A nanobody on the helical face of a Streptomyces TetR family protein

The surface this nanobody covers is built mostly from helices, with aromatic and aliphatic side chains lying among acidic ones. It belongs to a TetR family transcriptional regulator C-terminal domain-containing protein from Streptomyces. The structures and outcomes described here are all predictions, with no binding measurements behind them.

The target sequence is MPSRQACAGETELRPAVGKSFHAFWDGVQASPGEQLAGYELVHYALRQAGMEKLARRQYRHYLDVHEDLVTDIAEQTGVRWTVPGPVLARCLNSVLDGLTMCWLIDRDTESNRAVLDLTGRHLETLAVSRADVLSA

The starting nanobody is DVQLVESGGGVVQPGGSLRLSCVASGYLSRFPVLGWYRQAPGKEREKVAHIWVVGIIKYADSAKGRFTISRDESKNTVYLQMNSLRPEDTAAYYCRAISFSLFPDYWGQGTLVTVSS

Structure prediction before any mutation:
Amino acid sequence: MPSRQACAGETELRPAVGKSFHAFWDGVQASPGEQLAGYELVHYALRQAGMEKLARRQYRHYLDVHEDLVTDIAEQTGVRWTVPGPVLARCLNSVLDGLTMCWLIDRDTESNRAVLDLTGRHLETLAVSRADVLSA
Amino acid sequence: DVQLVESGGGVVQPGGSLRLSCVASGYLSRFPVLGWYRQAPGKEREKVAHIWVVGIIKYADSAKGRFTISRDESKNTVYLQMNSLRPEDTAAYYCRAISFSLFPDYWGQGTLVTVSS
């Protein structure tokens, strides 16, 4: 099926998460030099007096993106997260940063895809149907 | 590197319509979020709409009911259909591609929309 149909209105949690992870991973693989430069910028900012605001702003931005994503996915798929959105966002950001760094070091795409699958299965356990909640 | 090129701006009367296009140099599906932003003279840039790779769409309150964001993967293009345009919609409109990485997002150069009688 065309990718437009697969993207349009995913109503099931696991496929929606899966597509988001594939987009993330495709982006990392397309520009590894840019990924490395991003980490170098953050590490530099953390070491330079007066530049901590830059690091915090950039990190806040990416946490907000993750939180917006999980909020929008929950709305679209009819689920409610059993953990706070900010906690979930930090968890996802931590996993994705770790996977990126590991891959920059060893280029082991297969292992990273396995971890993304594991993470997707874990997220499924943190969601409950909104219909079930409302019926209680 | 990714390049985003906007087009479709112009001058239109109040109540009119315009369709903005943003063509990317790579596959749109690799970006989890694509969006349209605008900046009126003397104001801060503001989000108008965004679309997630999974098809989820969000609009700013000022755009709801009048604007429609969409994407065409086969043409590597994101659209903003703007209907019932008002003078306050006058702004430079920018396409944005957001990644999950720490590297800065990608922006287009903008296309100007002027709504005046």
């Amino acid at each position: 099926m065309p990718s437009r149909q697969a993207c349009a209105g995913e109503t099931e949690l696991r496929p929606a998460v899966g597509k988001s992870f594939h987009a993330f991973w495709d982006g990392v693989q397309a520009s590894p030099g840019e990924q490395l430069a991003g980490y170098e910028l953050v590490h530099y900012a953390l070491r330079q007096a007066g530049m901590e605001k830059l690091a915090r702003r950039q990190y806040r931005h990416y946490l907000d993106v993750h939180e917006d994503l999980v909020t929008d996915i929950a709305e679209q798929t009819g689920v409610r997260w059993t953990v706070p959105g900010p906690v979930l966002a930090r968890c996802l950001n931590s996993v994705l940063d770790g996977l990126t760094m590991c891959w920059l070091i060893d280029r082991d795409t297969e292992s990273n895809r396995a971890v993304l699958d594991l993470t997707g299965r874990h997220l499924e356990t943190l969601a409950v149907s909104r219909a079930d909640v409302l019926s209680a | 590197d990714v390049q985003l090129v906007e087009s479709g701006g112009g001058v239109v009367q109040p109540g009119g319509s315009l369709r903005l296009s943003c063509v990317a140099s790579g596959y749109l599906s690799r970006f989890p979020v694509l969006g349209w932003y605008r900046q009126a003279p003397g104001k801060e840039r503001e989000k108008v709409a965004h679309i997630w790779v999974v098809g989820i769409i969000k609009y700013a309150d000022s755009a709801k009911g009048r604007f429609t964001i969409s994407r065409d993967e086969s043409k590597n293009t994101v659209y903003l259909q703007m209907n019932s345009l008002r003078p306050e919609d006058t702004a430079a409109y920018y396409c944005r591609a957001i990644s999950f990485s720490l590297f800065p997002d990608y922006w287009g150069q903008g296309t100007l929309v002027t709504v005046s009688s």

Residues are numbered sequentially along each chain, not by an antibody scheme. Mutations are always in the nanobody, and each design is built on, and compared with, the best design so far.

What does I56V/D105F do to the starting design? The pair is predicted to weaken binding and is dropped. Before the change, Ile56 in CDR2 rests against the target's Asp72, Ile73 and Gln76, and Asp105 in CDR3 hydrogen bonds to the target's His61. Valine has a shorter reach, and phenylalanine cannot make that bond. Either could matter, but the mutant cannot be placed reliably on the target, so there are no new contacts to judge by.

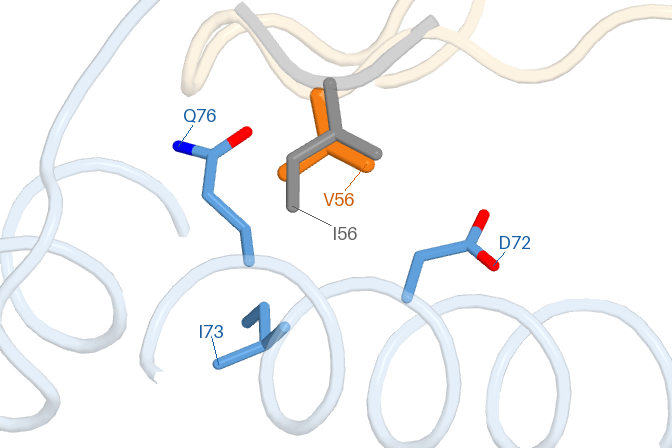
The I56V site beside target Asp72, Ile73 and Gln76, with the old side chain gray, the new one orange and target residues blue. Dashes in these pictures mark polar contacts in a single prediction; the discussion ignores those that don't recur across predictions.

How does L102I fare in CDR3? It scores about level with the start, so leucine stays. Leu102 nestles against the target's Tyr39, Val42 and Tyr62, with a backbone hydrogen bond to Gln58. Isoleucine keeps all of this and adds the target's Gly38. This hydrophobic patch appears to accept either branching pattern in a side chain of the same size.

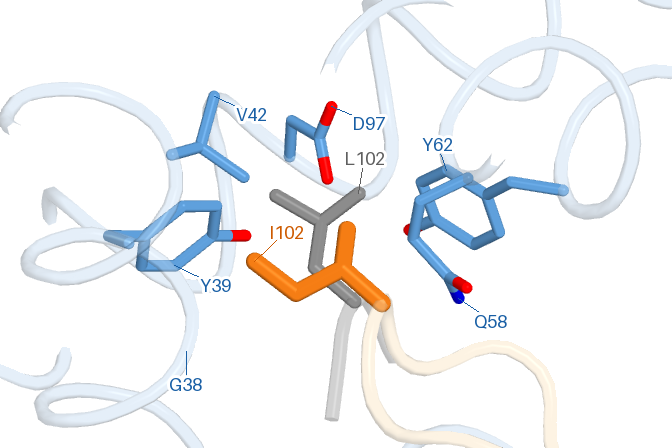
L102I among target Gly38, Tyr39, Val42, Gln58 and Tyr62.

What about F103Y, one position along? Predicted binding is essentially unchanged, and the mutation is not kept. The nanobody's Phe103 lies against the target's Glu34, whereas tyrosine leans on Ala37, and neighboring Leu102 picks up the target's Gly38. The added hydroxyl finds no hydrogen bond partner, which may be why rearranging the ring brings no gain.

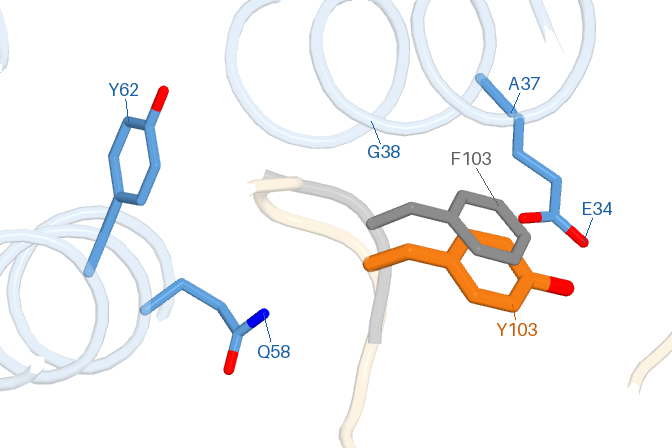
F103Y with target Glu34, Ala37 and Gly38.

What happens with S29G/F103T? The modelled interface improves, and this becomes the best design so far. Ser29 in CDR1 only grazes the target's Ala23, and glycine makes no lasting contact. In CDR3, Thr103 keeps the contact with the target's Glu34 and adds Gln35. A small polar side chain may suit these polar neighbors better than a ring does, though glycine could also help by loosening CDR1.

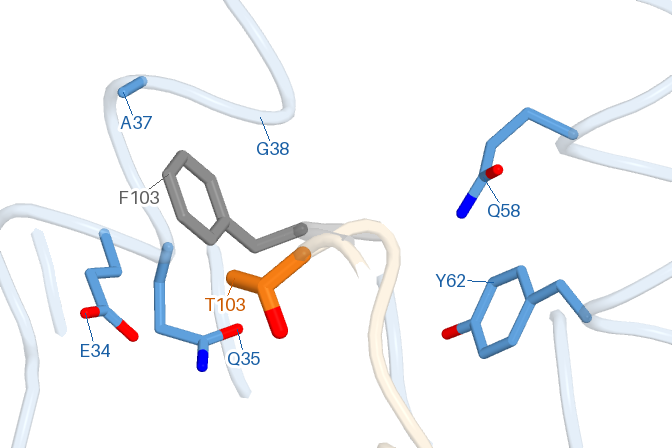
F103T with target Glu34, Gln35, Ala37 and Gly38.

Does I98Q make a difference? The prediction hardly moves, and isoleucine is retained. Ile98 in CDR3 sits against the target's Val65, while glutamine only brushes Val65 and His61. Since loosening this hydrophobic contact has no clear cost, it probably contributes little.

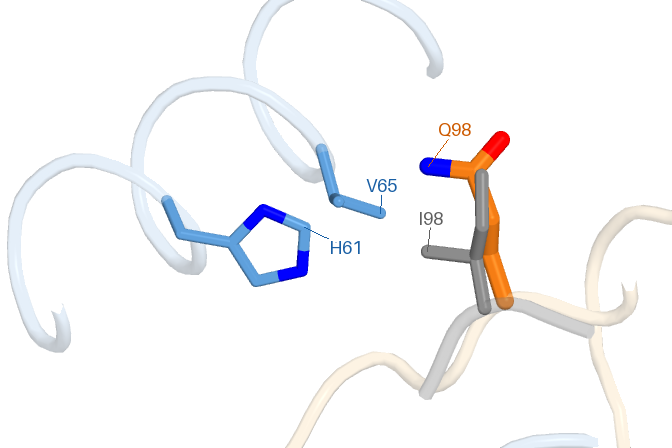
I98Q beside target His61 and Val65.

How does CDR2 respond to V54T/G55D? The design scores about the same and is set aside. Val54 touches the target's Lys19 and Ser20, while threonine, similar in shape but polar, keeps only Lys19. Asp55, like the glycine before it, merely skims the target near Ala8 and Gly9. The nanobody's Trp52 also stops resting against the target's Asp72. This edge of the site seems to tolerate polarity without rewarding it.

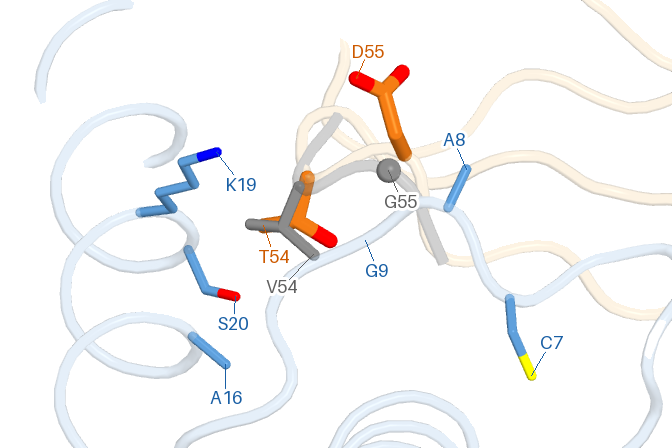
V54T/G55D near target Ala8, Gly9, Lys19 and Ser20.

What comes of P32L in CDR1? This design is predicted to bind far more tightly, and the mutation is carried forward. Pro32 has no stable contact with the target, and leucine only lightly touches the target's Val65 and His66, too little to explain the gain. However, the nanobody shifts its position. In CDR3, Ser99 gains a hydrogen bond to the target's Glu34, Ser101 settles against that same residue, and Phe100 trades the target's Leu69 for Gly27. Ser101 loses its hydrogen bond to the target's Gln35, and Thr103 also leaves Gln35. Replacing the rigid proline plausibly lets the loops seat differently, making the benefit largely indirect.

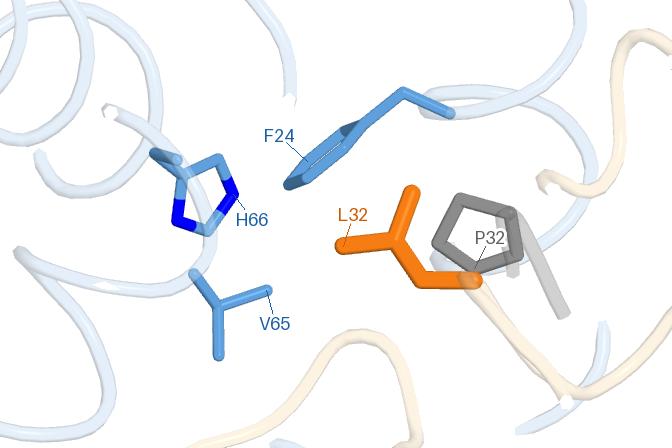
P32L with target Phe24, Val65 and His66.

What is the effect of K58R/F100K? Predicted binding holds steady, and neither mutation is adopted. Lys58 in CDR2 forms salt bridges with the target's Asp72 and Glu75, while arginine pairs with Asp68 and Asp72. In CDR3, Phe100 lies against the target's Ala23, Phe24 and Gly27. Lysine there runs past Phe24, Val28 and Tyr62 and forms a salt bridge with the target's Asp97. The new charge pairs may only repay the lost ring contacts and the cost of taking charges out of water.

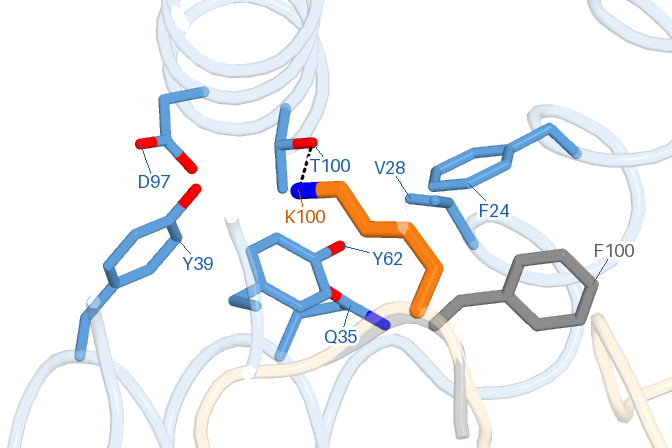
F100K with target Phe24, Val28, Gln35, Tyr62 and Asp97.

And the two lysines of I98K/S99K? They too score on a par with the best design so far and are left out. Lys98 still leans on the target's Val65, presumably through its hydrocarbon stem. Lys99 replaces serine's hydrogen bond to the target's Glu34 with a salt bridge. Meanwhile, the nanobody's Arg30 loses its own bridge to Glu34, and its Lys58 loses the one to the target's Asp72. The charge pairing looks redistributed more than increased.

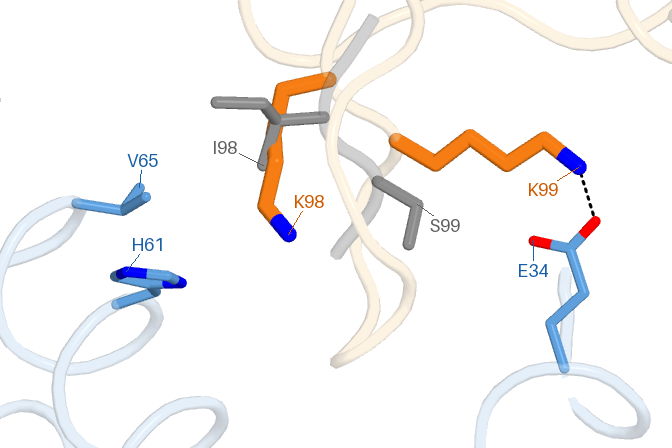
I98K/S99K with target Glu34, His61 and Val65.

Where does V54I/T103L lead? The pair is computed to be favorable, giving a new best design so far. Val54 by now touches only the target's Ser20, and the longer isoleucine reaches Lys19 as well. Leu103 gives up threonine's hydrogen bond to the target's Glu34 but lies along Glu34, Ala37 and Gly38, keeping the backbone bond to Gln58. The nanobody's Pro104 also gains contact with the target's Leu41. Fuller nonpolar coverage is a likely reason, although the two mutations cannot be credited separately. Position 103 evidently does not need a polar side chain.

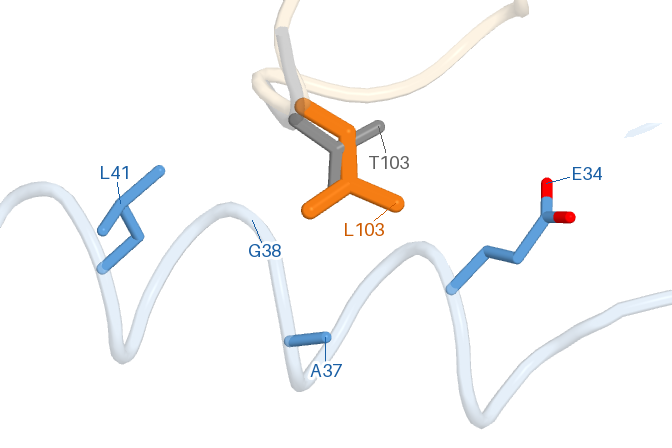
T103L with target Glu34, Ala37, Gly38 and Leu41.

How does Y27Q/I54P compare? It scores below the best design so far and is discarded. Tyr27 in CDR1 has a faint contact with the target's Ala30, which glutamine lacks. Pro54 still meets the target's Lys19 and Ser20, but its surroundings change: the backbones of nanobody Gly55 and Ile57 bond to the target's Gln76, and Lys58 loses its salt bridge to Asp72. Proline may constrain CDR2 awkwardly, though losing the tyrosine could also contribute.

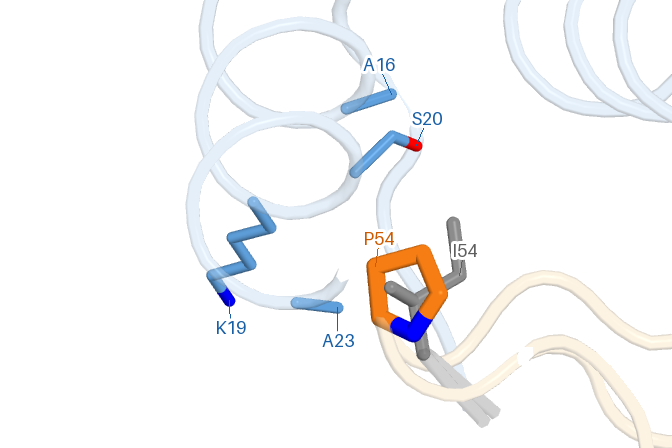
I54P with target Ala16, Lys19, Ser20 and Ala23.

What does the interface make of I56D/L102P? It deteriorates in the model, and both mutations are rejected. Asp56 loses isoleucine's contact with the target's Ile73 and puts a negative charge next to the target's Asp72. Pro102 no longer lies against the target's Val42, Tyr59 or Tyr62, although it touches Gln35, Gly38 and Tyr39. Its backbone bonds to Tyr62 instead of Gln58. The nanobody shifts, and its His50 and Trp52 lose their hydrogen bonds to Asp72. Charge repulsion and a poorly filled hydrophobic patch are both plausible causes.

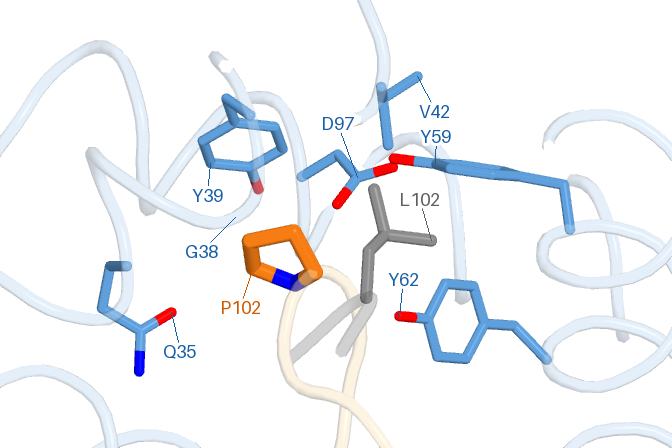
L102P with target Gln35, Gly38, Tyr39, Val42, Tyr59 and Tyr62.

How does G55S/L102F turn out? It is predicted to bind more weakly and is not carried forward. Ser55 loses glycine's slight touch on the target's Ala8. Phe102 keeps most of leucine's partners and the backbone bond to the target's Gln58, but exchanges Gly38 for Asp97. Elsewhere, nanobody Lys58 loses its salt bridge to the target's Asp72, and Phe100 its backbone bond to Gln35. The ring may be too bulky for this patch, or serine may disturb the CDR2 turn.

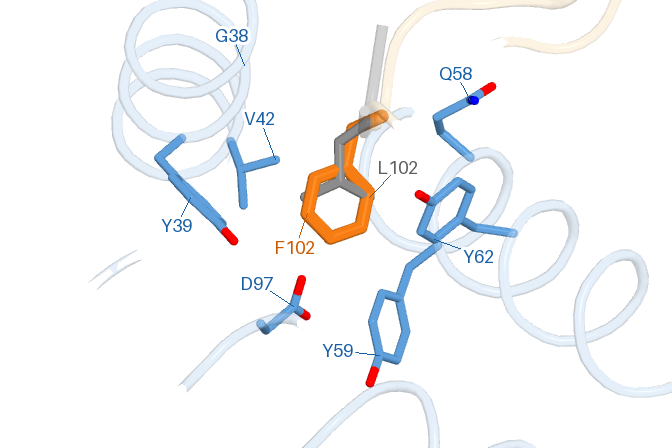
L102F with target Tyr39, Val42, Gln58, Tyr59, Tyr62 and Asp97.

What follows from I54P/Y106F? The pair is computed to be strongly unfavorable and is dropped. Where Ile54 rests on the target's Lys19 and Ser20, proline only grazes Lys19. Phe106 in CDR3 loses tyrosine's marginal contact with the target's Glu34. The whole nanobody moves, breaking the salt bridge from its Arg30 to Glu34 and separating its His50 and Ile56 from the target's Asp72. Both designs with Pro54 fall behind, which casts suspicion on proline, but each carries another mutation.

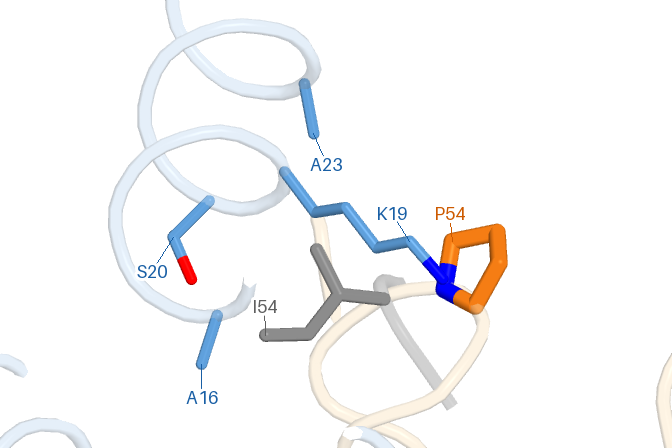
I54P near target Ala16, Lys19, Ser20 and Ala23.

What is the result of L32I/S101K? It is predicted to weaken binding, so neither mutation stays. Ile32 loses leucine's light contacts with the target's Val65, His66 and Leu69. Ser101 in CDR3 sits against the target's Glu34 and Gln35, whereas lysine extends to Tyr59 and Tyr62, hydrogen bonds to Asn93 and forms a salt bridge with Asp97. The nanobody shifts, however, with its Leu102 leaving the target's Val42 and its Trp52 no longer lying against Asp72. The new bonds may come at the expense of the existing fit, and either mutation could drive the move.

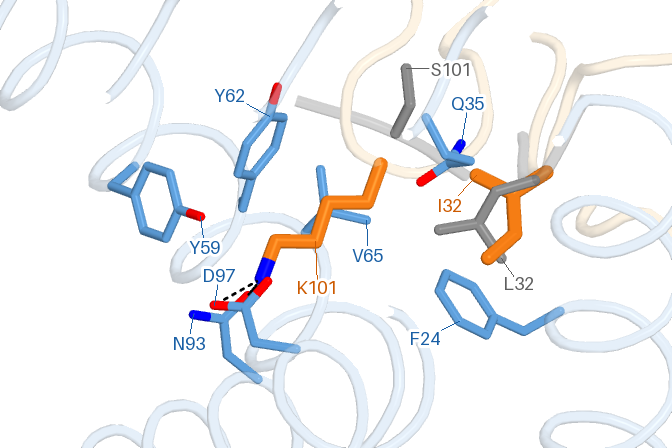
S101K and L32I with target Phe24, Gln35, Tyr59, Tyr62, Val65, Asn93 and Asp97.

The best design overall is the one reached with V54I/T103L. Relative to the start it carries S29G/P32L/V54I/F103L, and it is predicted to bind far more tightly, with a confidently modelled interface.

Its sequence is DVQLVESGGGVVQPGGSLRLSCVASGYLGRFLVLGWYRQAPGKEREKVAHIWVIGIIKYADSAKGRFTISRDESKNTVYLQMNSLRPEDTAAYYCRAISFSLLPDYWGQGTLVTVSS

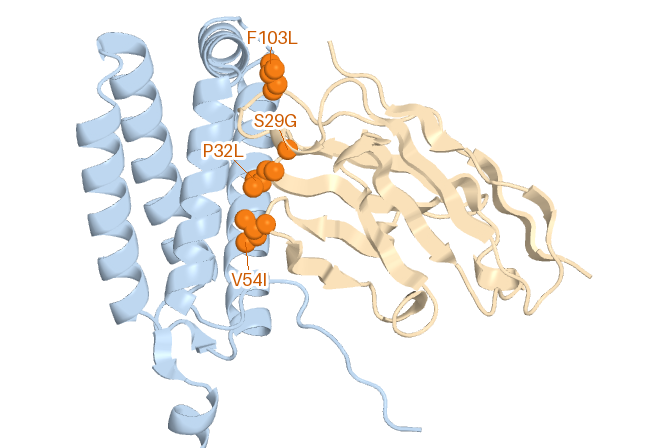
The final complex, with the target pale blue, the nanobody pale orange and the side chains that differ from the start as orange spheres.

So what does this target want? In CDR3, the predictions favor a medium-sized aliphatic residue, leucine or isoleucine, at position 102, against the target's Tyr39, Val42 and Tyr62. Beside it they favor Leu103 along the target's Glu34, Ala37 and Gly38, a small residue at 101, and Asp105 bonding to the target's His61. Phe100 covers the target's Phe24, though a design with lysine there does about as well, and position 98 is tolerant.

In CDR2, the favored arrangement surrounds the target's Asp72 with hydrogen bonds from His50 and Trp52, a positive charge at 58 and a hydrophobic Ile56, while Ile54 covers the target's Lys19 and Ser20. In CDR1, Arg30 pairs with the target's Glu34, and leucine in place of proline at 32 is the one mutation shown to give a large predicted gain on its own.

The predictions argue against proline at 54 or 102, an aromatic ring at 102, and a shorter or acidic residue at 56, though all of these come from paired mutations. Extra salt bridges bring no net predicted gain in these designs, so preserving the fit of the loops looks more useful than adding charge.